# Designing a minibinder for a Lactobacillales N-acetyltransferase

Target N-acetyltransferase: MKIAMGLLSFISDFKDFDRLNKLCEKYQNEDNRALYLWKDEDTENFIGVIGVEFDDEDVLVRQIAVNPSFRHEGIAHKMLDAVQEINRKKSLMGTLELTSILTHWKEAPK

Starting binder: EPIKLPLRNGYLYFKGNDVIFEDFSGSAINLSPEEALKKLEESEKYFAKKGKLSEKARYFFRQFRFALKDLIAQ

Structure prediction before any mutation:
Amino acid sequence: MKIAMGLLSFISDFKDFDRLNKLCEKYQNEDNRALYLWKDEDTENFIGVIGVEFDDEDVLVRQIAVNPSFRHEGIAHKMLDAVQEINRKKSLMGTLELTSILTHWKEAPK
Amino acid sequence: EPIKLPLRNGYLYFKGNDVIFEDFSGSAINLSPEEALKKLEESEKYFAKKGKLSEKARYFFRQFRFALKDLIAQ
């Protein structure tokens, strides 16, 4: 959880520790939520996180964060690809705040 | 700048913590999240019945529904 908290804190709303704690409690207590961590193979560090909520037909992406030092390397798209692969029977969608990245991801050549 | 969801009689969008319905004349009012969800569901049914609810539109309706339900749950 500490690794996920560090990555989630790159999201401005979760720089507030009380909000970050409440978010992490939801992932710990709600069975329909999951945190996926992305490990950089070269450095062995975790550099990204995706938080999702499962629905009957969808995987709702609620949080995406990538270490700022690794931005513009396509990491967010790679993470979304991996989450979709893990959940092949469902469609990925994003919250309103994530519309741009989810739209670009869906329109990107595979 | 805000994403606006086209409804039967106007647009629904968020402005900070406020939920705004703007009719086609440009008049805007605040709605409770519950009122907004009702309007959203009525418009979704209307467009579906008319065969005018594309996959992209269904996606946006689901996004707004989740956002409104989050506000109701707080």
């Amino acid at each position: 959880m500490k690794i996920a908290m560090g990555l989630l804190s790159f999201i401005s709303d979760f720089k507030d520790f009380d909000r970050l704690n409440k978010l992490c409690e939801k992932y710990q207590n709600e069975d329909n939520r999951a945190l996926y961590l992305w490990k950089d193979e070269d450095t062995e560090n975790f550099i990204g996180v995706i938080g999702v909520e499962f629905d009957d037909e969808d995987v709702l992406v609620r949080q995406i964060a990538v270490n700022p030092s690794f931005r513009h390397e396509g990491i967010a798209h790679k993470m979304l690809d991996a989450v979709q692969e893990i959940n092949r029977k469902k469609s990925l969608m994003g919250t309103l705040e994530l519309t741009s990245i989810l739209t670009h991801w869906k329109e990107a050549p595979k | 700048e805000p994403i606006k969801l086209p409804l039967r009689n106007g647009y629904l969008y968020f402005k900070g913590n406020d939920v705004i319905f703007e009719d086609f004349s440009g008049s805007a009012i605040n709605l409770s999240p519950e009122e907004a969800l009702k309007k959203l569901e009525e418009s979704e049914k209307y467009f579906a019945k008319k065969g005018k609810l594309s996959e992209k539109a269904r996606y946006f309706f689901r996004q707004f529904r989740f956002a409104l339900k989050d506000l109701i749950a707080q």

All structures and binding effects described here are computed, not measured.

## Y59R and F66L

Binder Y59 and F66 both rest on target M93. Y59 also hydrogen-bonds to the target's G94 backbone, and F66 touches its L60. Do these replacements weaken binding?

Result: Yes, predicted binding is weaker. The candidate has no reliable placement, perhaps because M93 loses both aromatic partners.

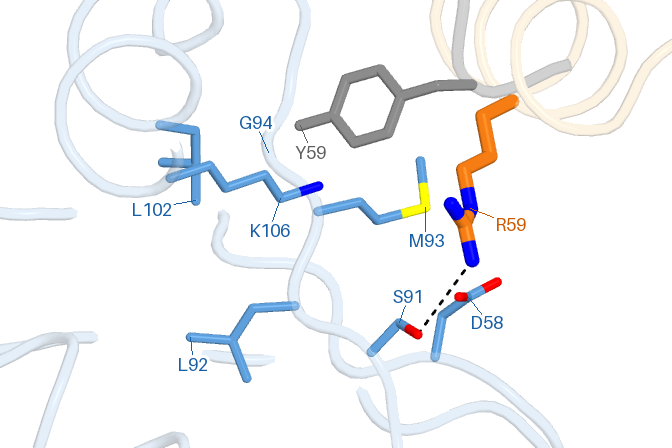
Y59R near target M93 and G94, with the old side chain gray, the new one orange and target residues blue. Only one of the repeated predictions is pictured each time, with dashes for its possible hydrogen bonds; the description keeps to bonds found in a majority of the models.

## R62V and F66I

Binder R62 forms a salt bridge with target D58 and, like binder F66, lies against target M93. Would these replacements hurt binding?

Result: Yes, they are predicted to hurt badly. No dependable pose emerges. Valine cannot form the salt bridge, and both β-branched newcomers may strain the helix.

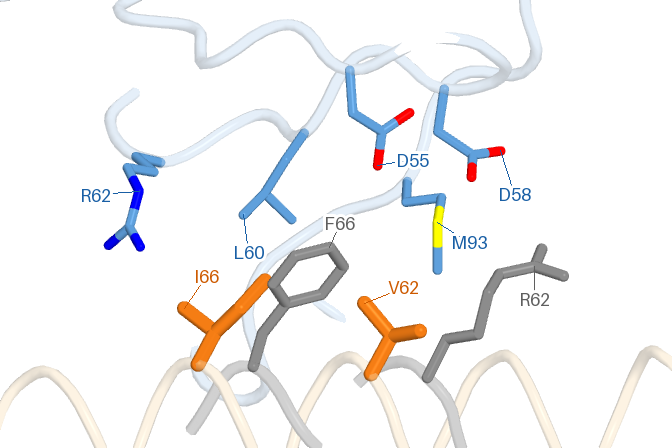
R62V and F66I near target D58, L60 and M93.

## R62N, F64V and A67F

Binder R62 pairs with target D58, while binder F64 contacts target L96 and A67 grazes it. Is binding preserved, improved or reduced?

Result: Greatly reduced, the prediction says. The binder's position becomes uncertain. Lost charge or rearranged bulk beside L96 could be responsible.

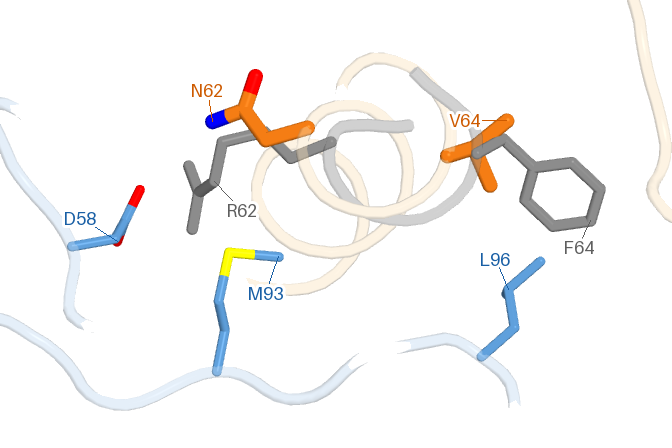
R62N and F64V overlaid on the baseline pose, near target D58, M93 and L96.

## A36M and R62K

Binder A36, in the first helix, makes no lasting target contact; R62, in the second, meets target D58 and M93. Would these replacements make the binder better?

Result: Probably, yes, and this candidate becomes the baseline. K62 keeps both contacts, suggesting lysine supplies the necessary charge and reach, while M36 stays off the interface. The pose shifts, bringing the binder's N-terminus against target T103 and H104 but costing hydrogen bonds to the target's G94 and T95 backbone. Neither replacement can be credited alone.

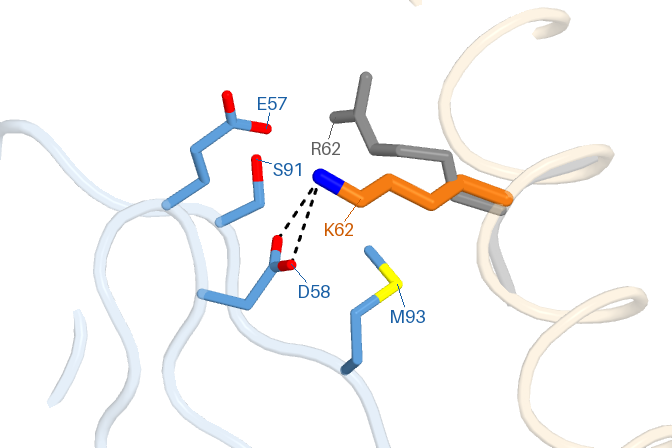
R62K near target E57, D58 and M93, with the old binder overlaid on the new pose.

## N17K, F66Y and K69R

Binder N17 touches target L96, F66 lies against target D58 and M93, and K69 has no regular partner. Should these replacements be avoided?

Result: No, they boost predicted binding, and all enter the baseline. Y66 hydrogen-bonds to target D55 and D58 while packing against L60 and M93. K17 only brushes target L96, and R69 remains unengaged. Tyrosine plausibly suits this partly acidic, partly hydrophobic patch, though its contribution is not isolated.

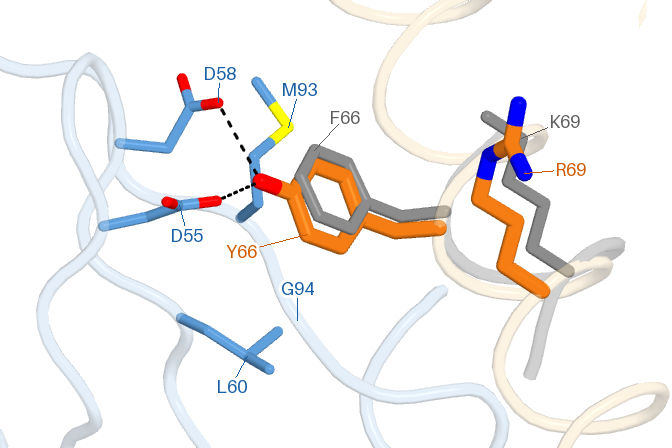
F66Y and K69R near target D55, D58, L60 and M93.

## F64N and A67V

Binder F64 now rests on target T99, and A67 on target L96. Does this candidate hold on as well as the baseline?

Result: No, it is predicted to hold far less well. V67 still meets L96, but N64 loses steady contact, and binder I3 leaves target S100 and H104. Asparagine is probably too small and polar to substitute for the ring.

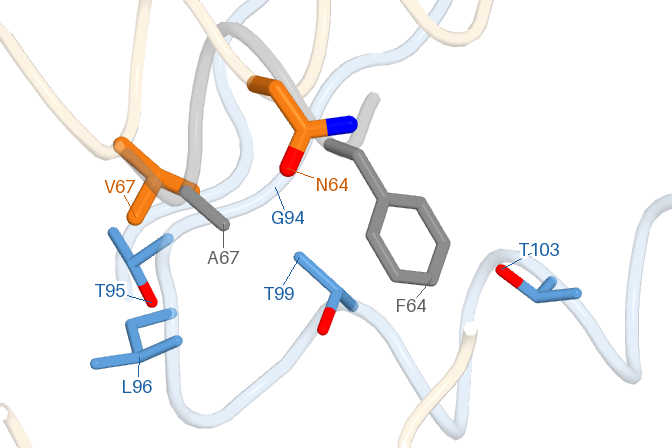
F64N and A67V near target L96 and T99.

## F14Y and L71T

Binder F14, on a strand, and L71, on the second helix, both touch target L96. Do these replacements make a weaker binder?

Result: Yes, much weaker in the prediction. Y14 keeps L96 and adds target E97, but T71 scarcely reaches L96. Losing leucine's hydrophobic cover may outweigh the added contact.

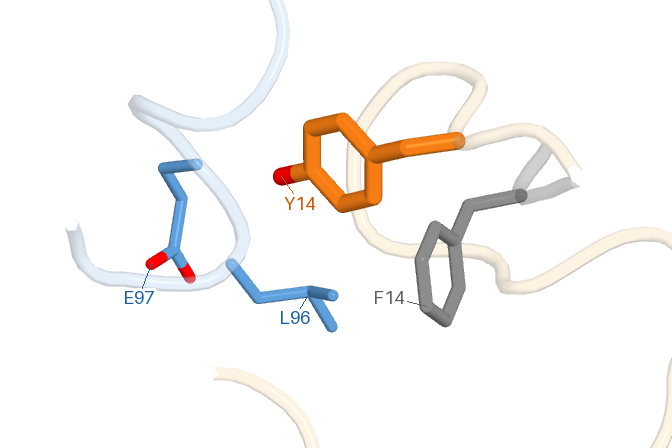
F14Y near target L96 and E97.

## Q63R and L71D

Binder Q63 hydrogen-bonds to target T99 and the G94 backbone, while binder L71 covers target L96. Would these replacements hurt?

Result: Yes, predicted binding suffers severely. No reliable pose remains. Arginine may not fit glutamine's hydrogen-bonding site, and aspartate is a poor partner for leucine.

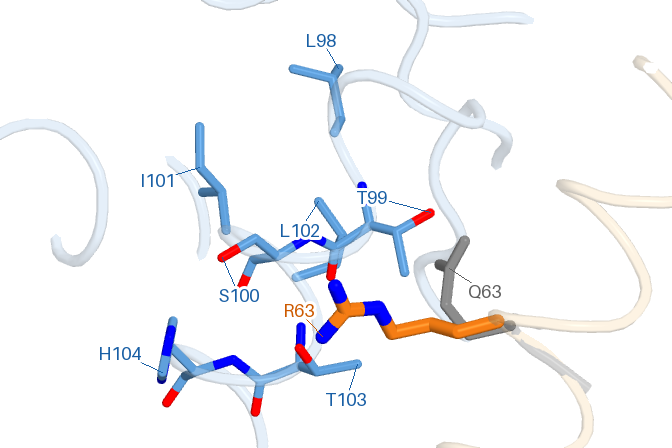
Q63R overlaid on the baseline pose, near target T99, L102 and T103.

## K62E and A67L

Binder K62 forms salt bridges with target E57 and D58, and binder A67 sits against target L96. Is binding preserved, improved or reduced?

Result: Sharply reduced, by computation. The candidate has no convincing placement. Glutamate likely repels the acidic pair, and leucine may crowd L96.

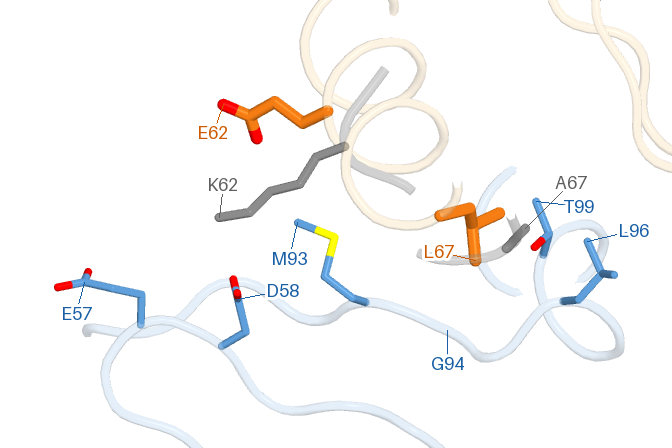
K62E and A67L near target E57, D58 and L96.

## G16Y and F64W

Binder G16, in a loop, grazes target L96, while F64 contacts target T99. Would these larger side chains make the binder better?

Result: Probably not; it looks far worse. Its pose is unresolved. The loop may need glycine's flexibility, or tryptophan may be too bulky.

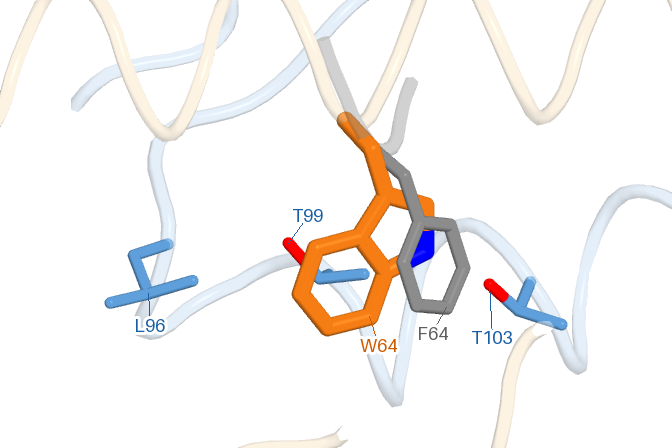
F64W near target L96, T99 and T103.

## G16Q and F64W

Again, binder G16 barely reaches target L96 and F64 lies on target T99. Should this pairing be avoided?

Result: Yes, predicted binding drops steeply. W64 meets L96 instead, Q16 finds no steady partner, and the shifted pose takes binder I3 off target S100 and H104. Tryptophan may force the shift, but both candidates carrying it also lose glycine.

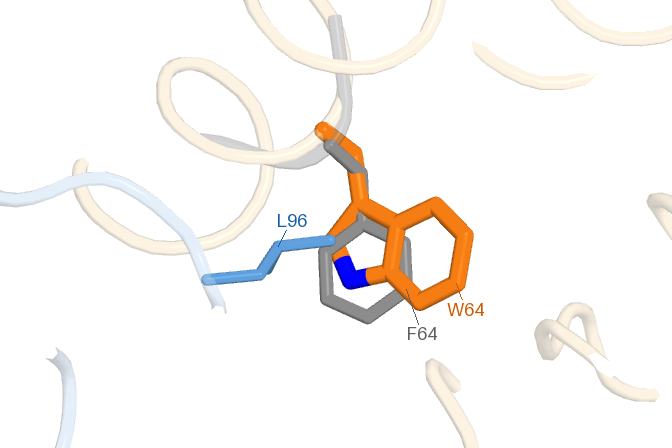
F64W beside target L96, with the old binder overlaid on the new pose.

## E1S and I3V

In the binder's N-terminal loop, E1 has no stable contact, and I3 touches target S100 and H104. Does this candidate hold on as well as before?

Result: Yes, and it is predicted to do better, becoming the baseline. V3 keeps both contacts and adds target T103; S1 has no steady partner. The shorter valine may fit this helical surface more snugly, although removing glutamate could also matter.

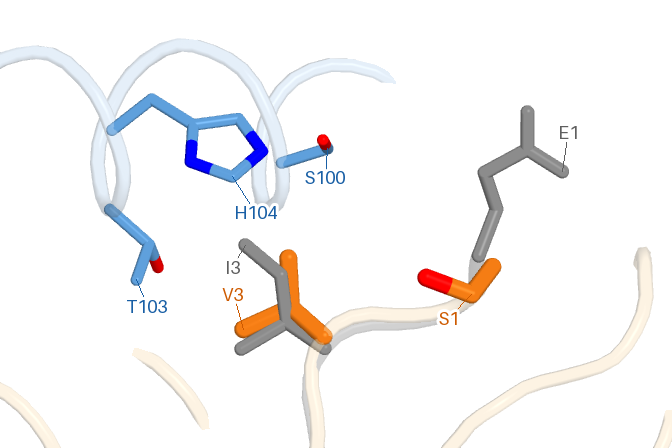
E1S and I3V near target S100, T103 and H104.

## Y13T, I29V and E41L

Binder Y13 (strand), I29 (loop) and E41 (first helix) all lack steady target contacts. Do these replacements weaken binding?

Result: Yes, the modelled binding is weaker. The new residues also stay off the target, yet the pose shifts and binder V3 trades target S100, T103 and H104 for L96. The effect is presumably indirect, through the binder's fold.

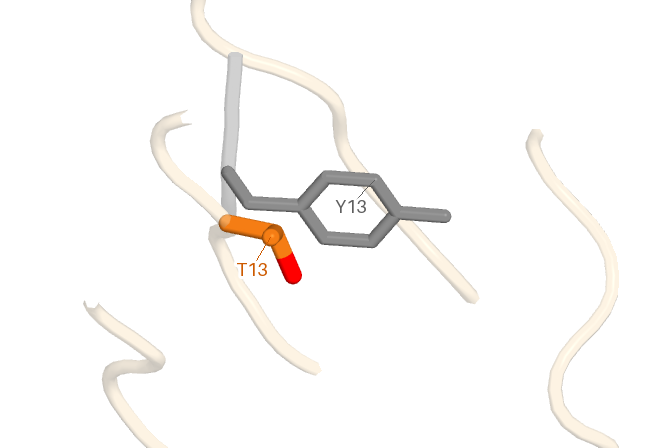
Y13T, with the old binder overlaid on the new pose and no target residue close enough to draw.

## F14S and K49E

Binder F14 leans on target L96, while K49, in the first helix, has no lasting contact. Would these replacements hurt?

Result: No, they are expected to help, and both join the baseline. S14 touches target T99, and E49 remains unengaged. The backbone of binder S1 gains a hydrogen bond to target H104, and binder K17 reaches target E97. Removing the ring may let the binder settle differently, but the contacts do not establish the cause.

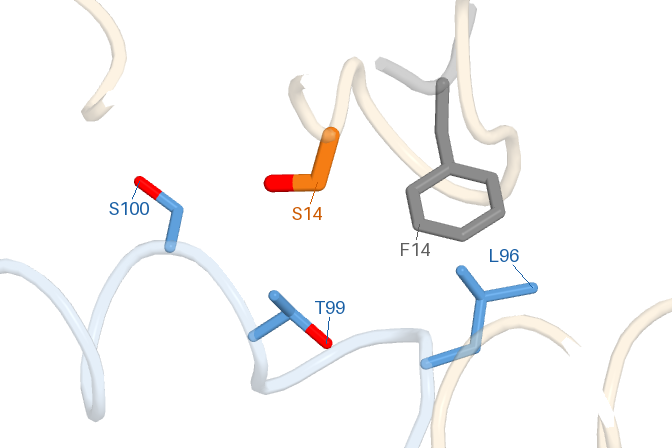
F14S near target L96, T99 and S100.

## K56R and K62Y

Binder K56 skims target K106 and E107, while K62 pairs with target E57 and D58. Is binding preserved, improved or reduced?

Result: Predicted binding is greatly reduced. R56 gains a salt bridge to E107, and Y62 hydrogen-bonds to D58, but both original salt bridges vanish. A neutral ring apparently cannot replace the positive charge here.

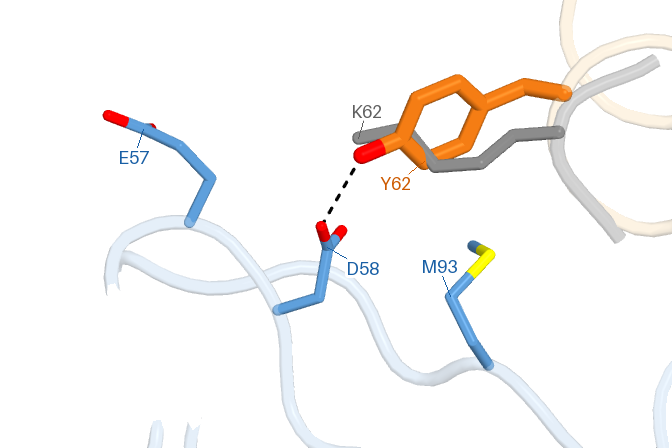
K62Y near target E57, D58 and M93.

## V3A and V19A

Binder V3 rests on target T103 and H104, while V19, on a strand, barely reaches target L96. Would these alanines make the binder better?

Result: Probably not; it looks much worse. A3 keeps only T103, A19 still grazes L96, and binder K62 loses its bridge to target E57. Alanine may be too short at position 3, and may loosen the fold at 19.

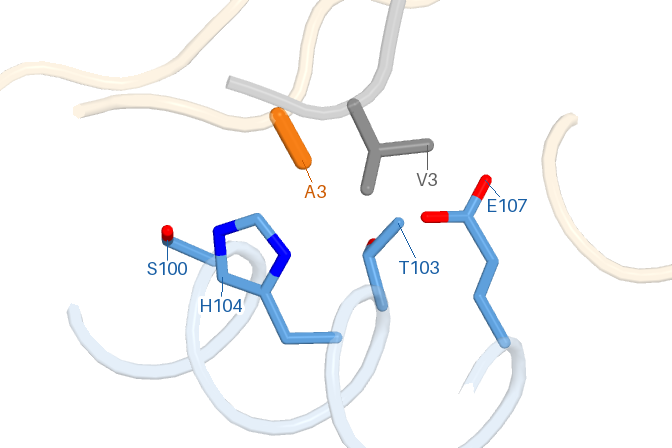
V3A near target T103 and H104.

## G16F and D18M

Binder G16 brushes target L96 and E97, and nearby D18 brushes L96 too. Should these replacements be avoided?

Result: Yes, predicted binding drops heavily. No trustworthy pose is found. Every candidate replacing G16 fares poorly, suggesting a need for glycine's flexibility or small size, though each carries another replacement.

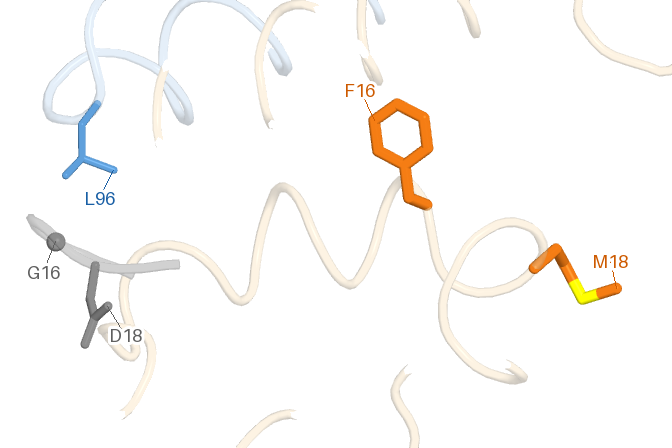
G16F and D18M overlaid on the baseline pose, near target L96.

## The final design

The best design is the F14S and K49E candidate, which also carries E1S, I3V, N17K, A36M, R62K, F66Y and K69R. Its modelled interface is confident, and its predicted binding is far better than the starting binder's.

Final binder: SPVKLPLRNGYLYSKGKDVIFEDFSGSAINLSPEEMLKKLEESEKYFAEKGKLSEKARYFFKQFRYALRDLIAQ

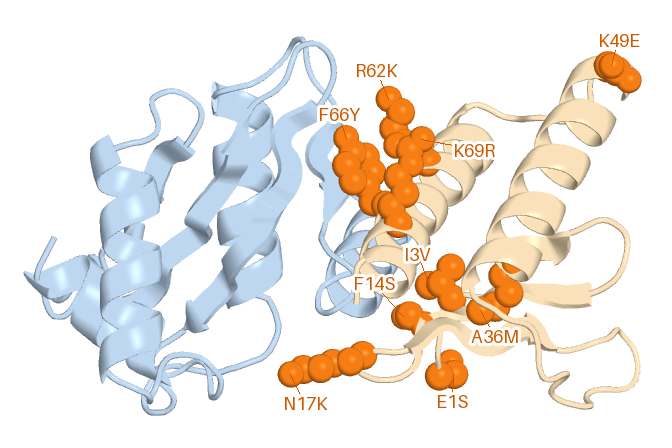
The final complex, with the target pale blue, the binder pale orange and side chains that differ from the start as orange spheres.

## What the target wants

The binder's second helix carries most of the interface. The predictions favor a positive charge at binder position 62, facing target E57 and D58, with aromatic rings at 59 and 66 around target M93. Tyrosine at 66 also hydrogen-bonds to D58. They favor keeping binder Q63 for hydrogen bonds to target G94 and T99, F64 against T99, and small A67 and hydrophobic L71 against target L96.

Outside that helix, they favor binder V3 against target T103 and H104, serine at 14 and glycine at 16. Binder F60 also packs against target T103 and K106, and K17 pairs with target D13.

The predictions disfavor neutral or acidic residues at 62, aliphatic replacements at 66, resizing 64, enlarging 16 or 67, and polar residues at 71. Because every candidate combines replacements, each preference remains an inference.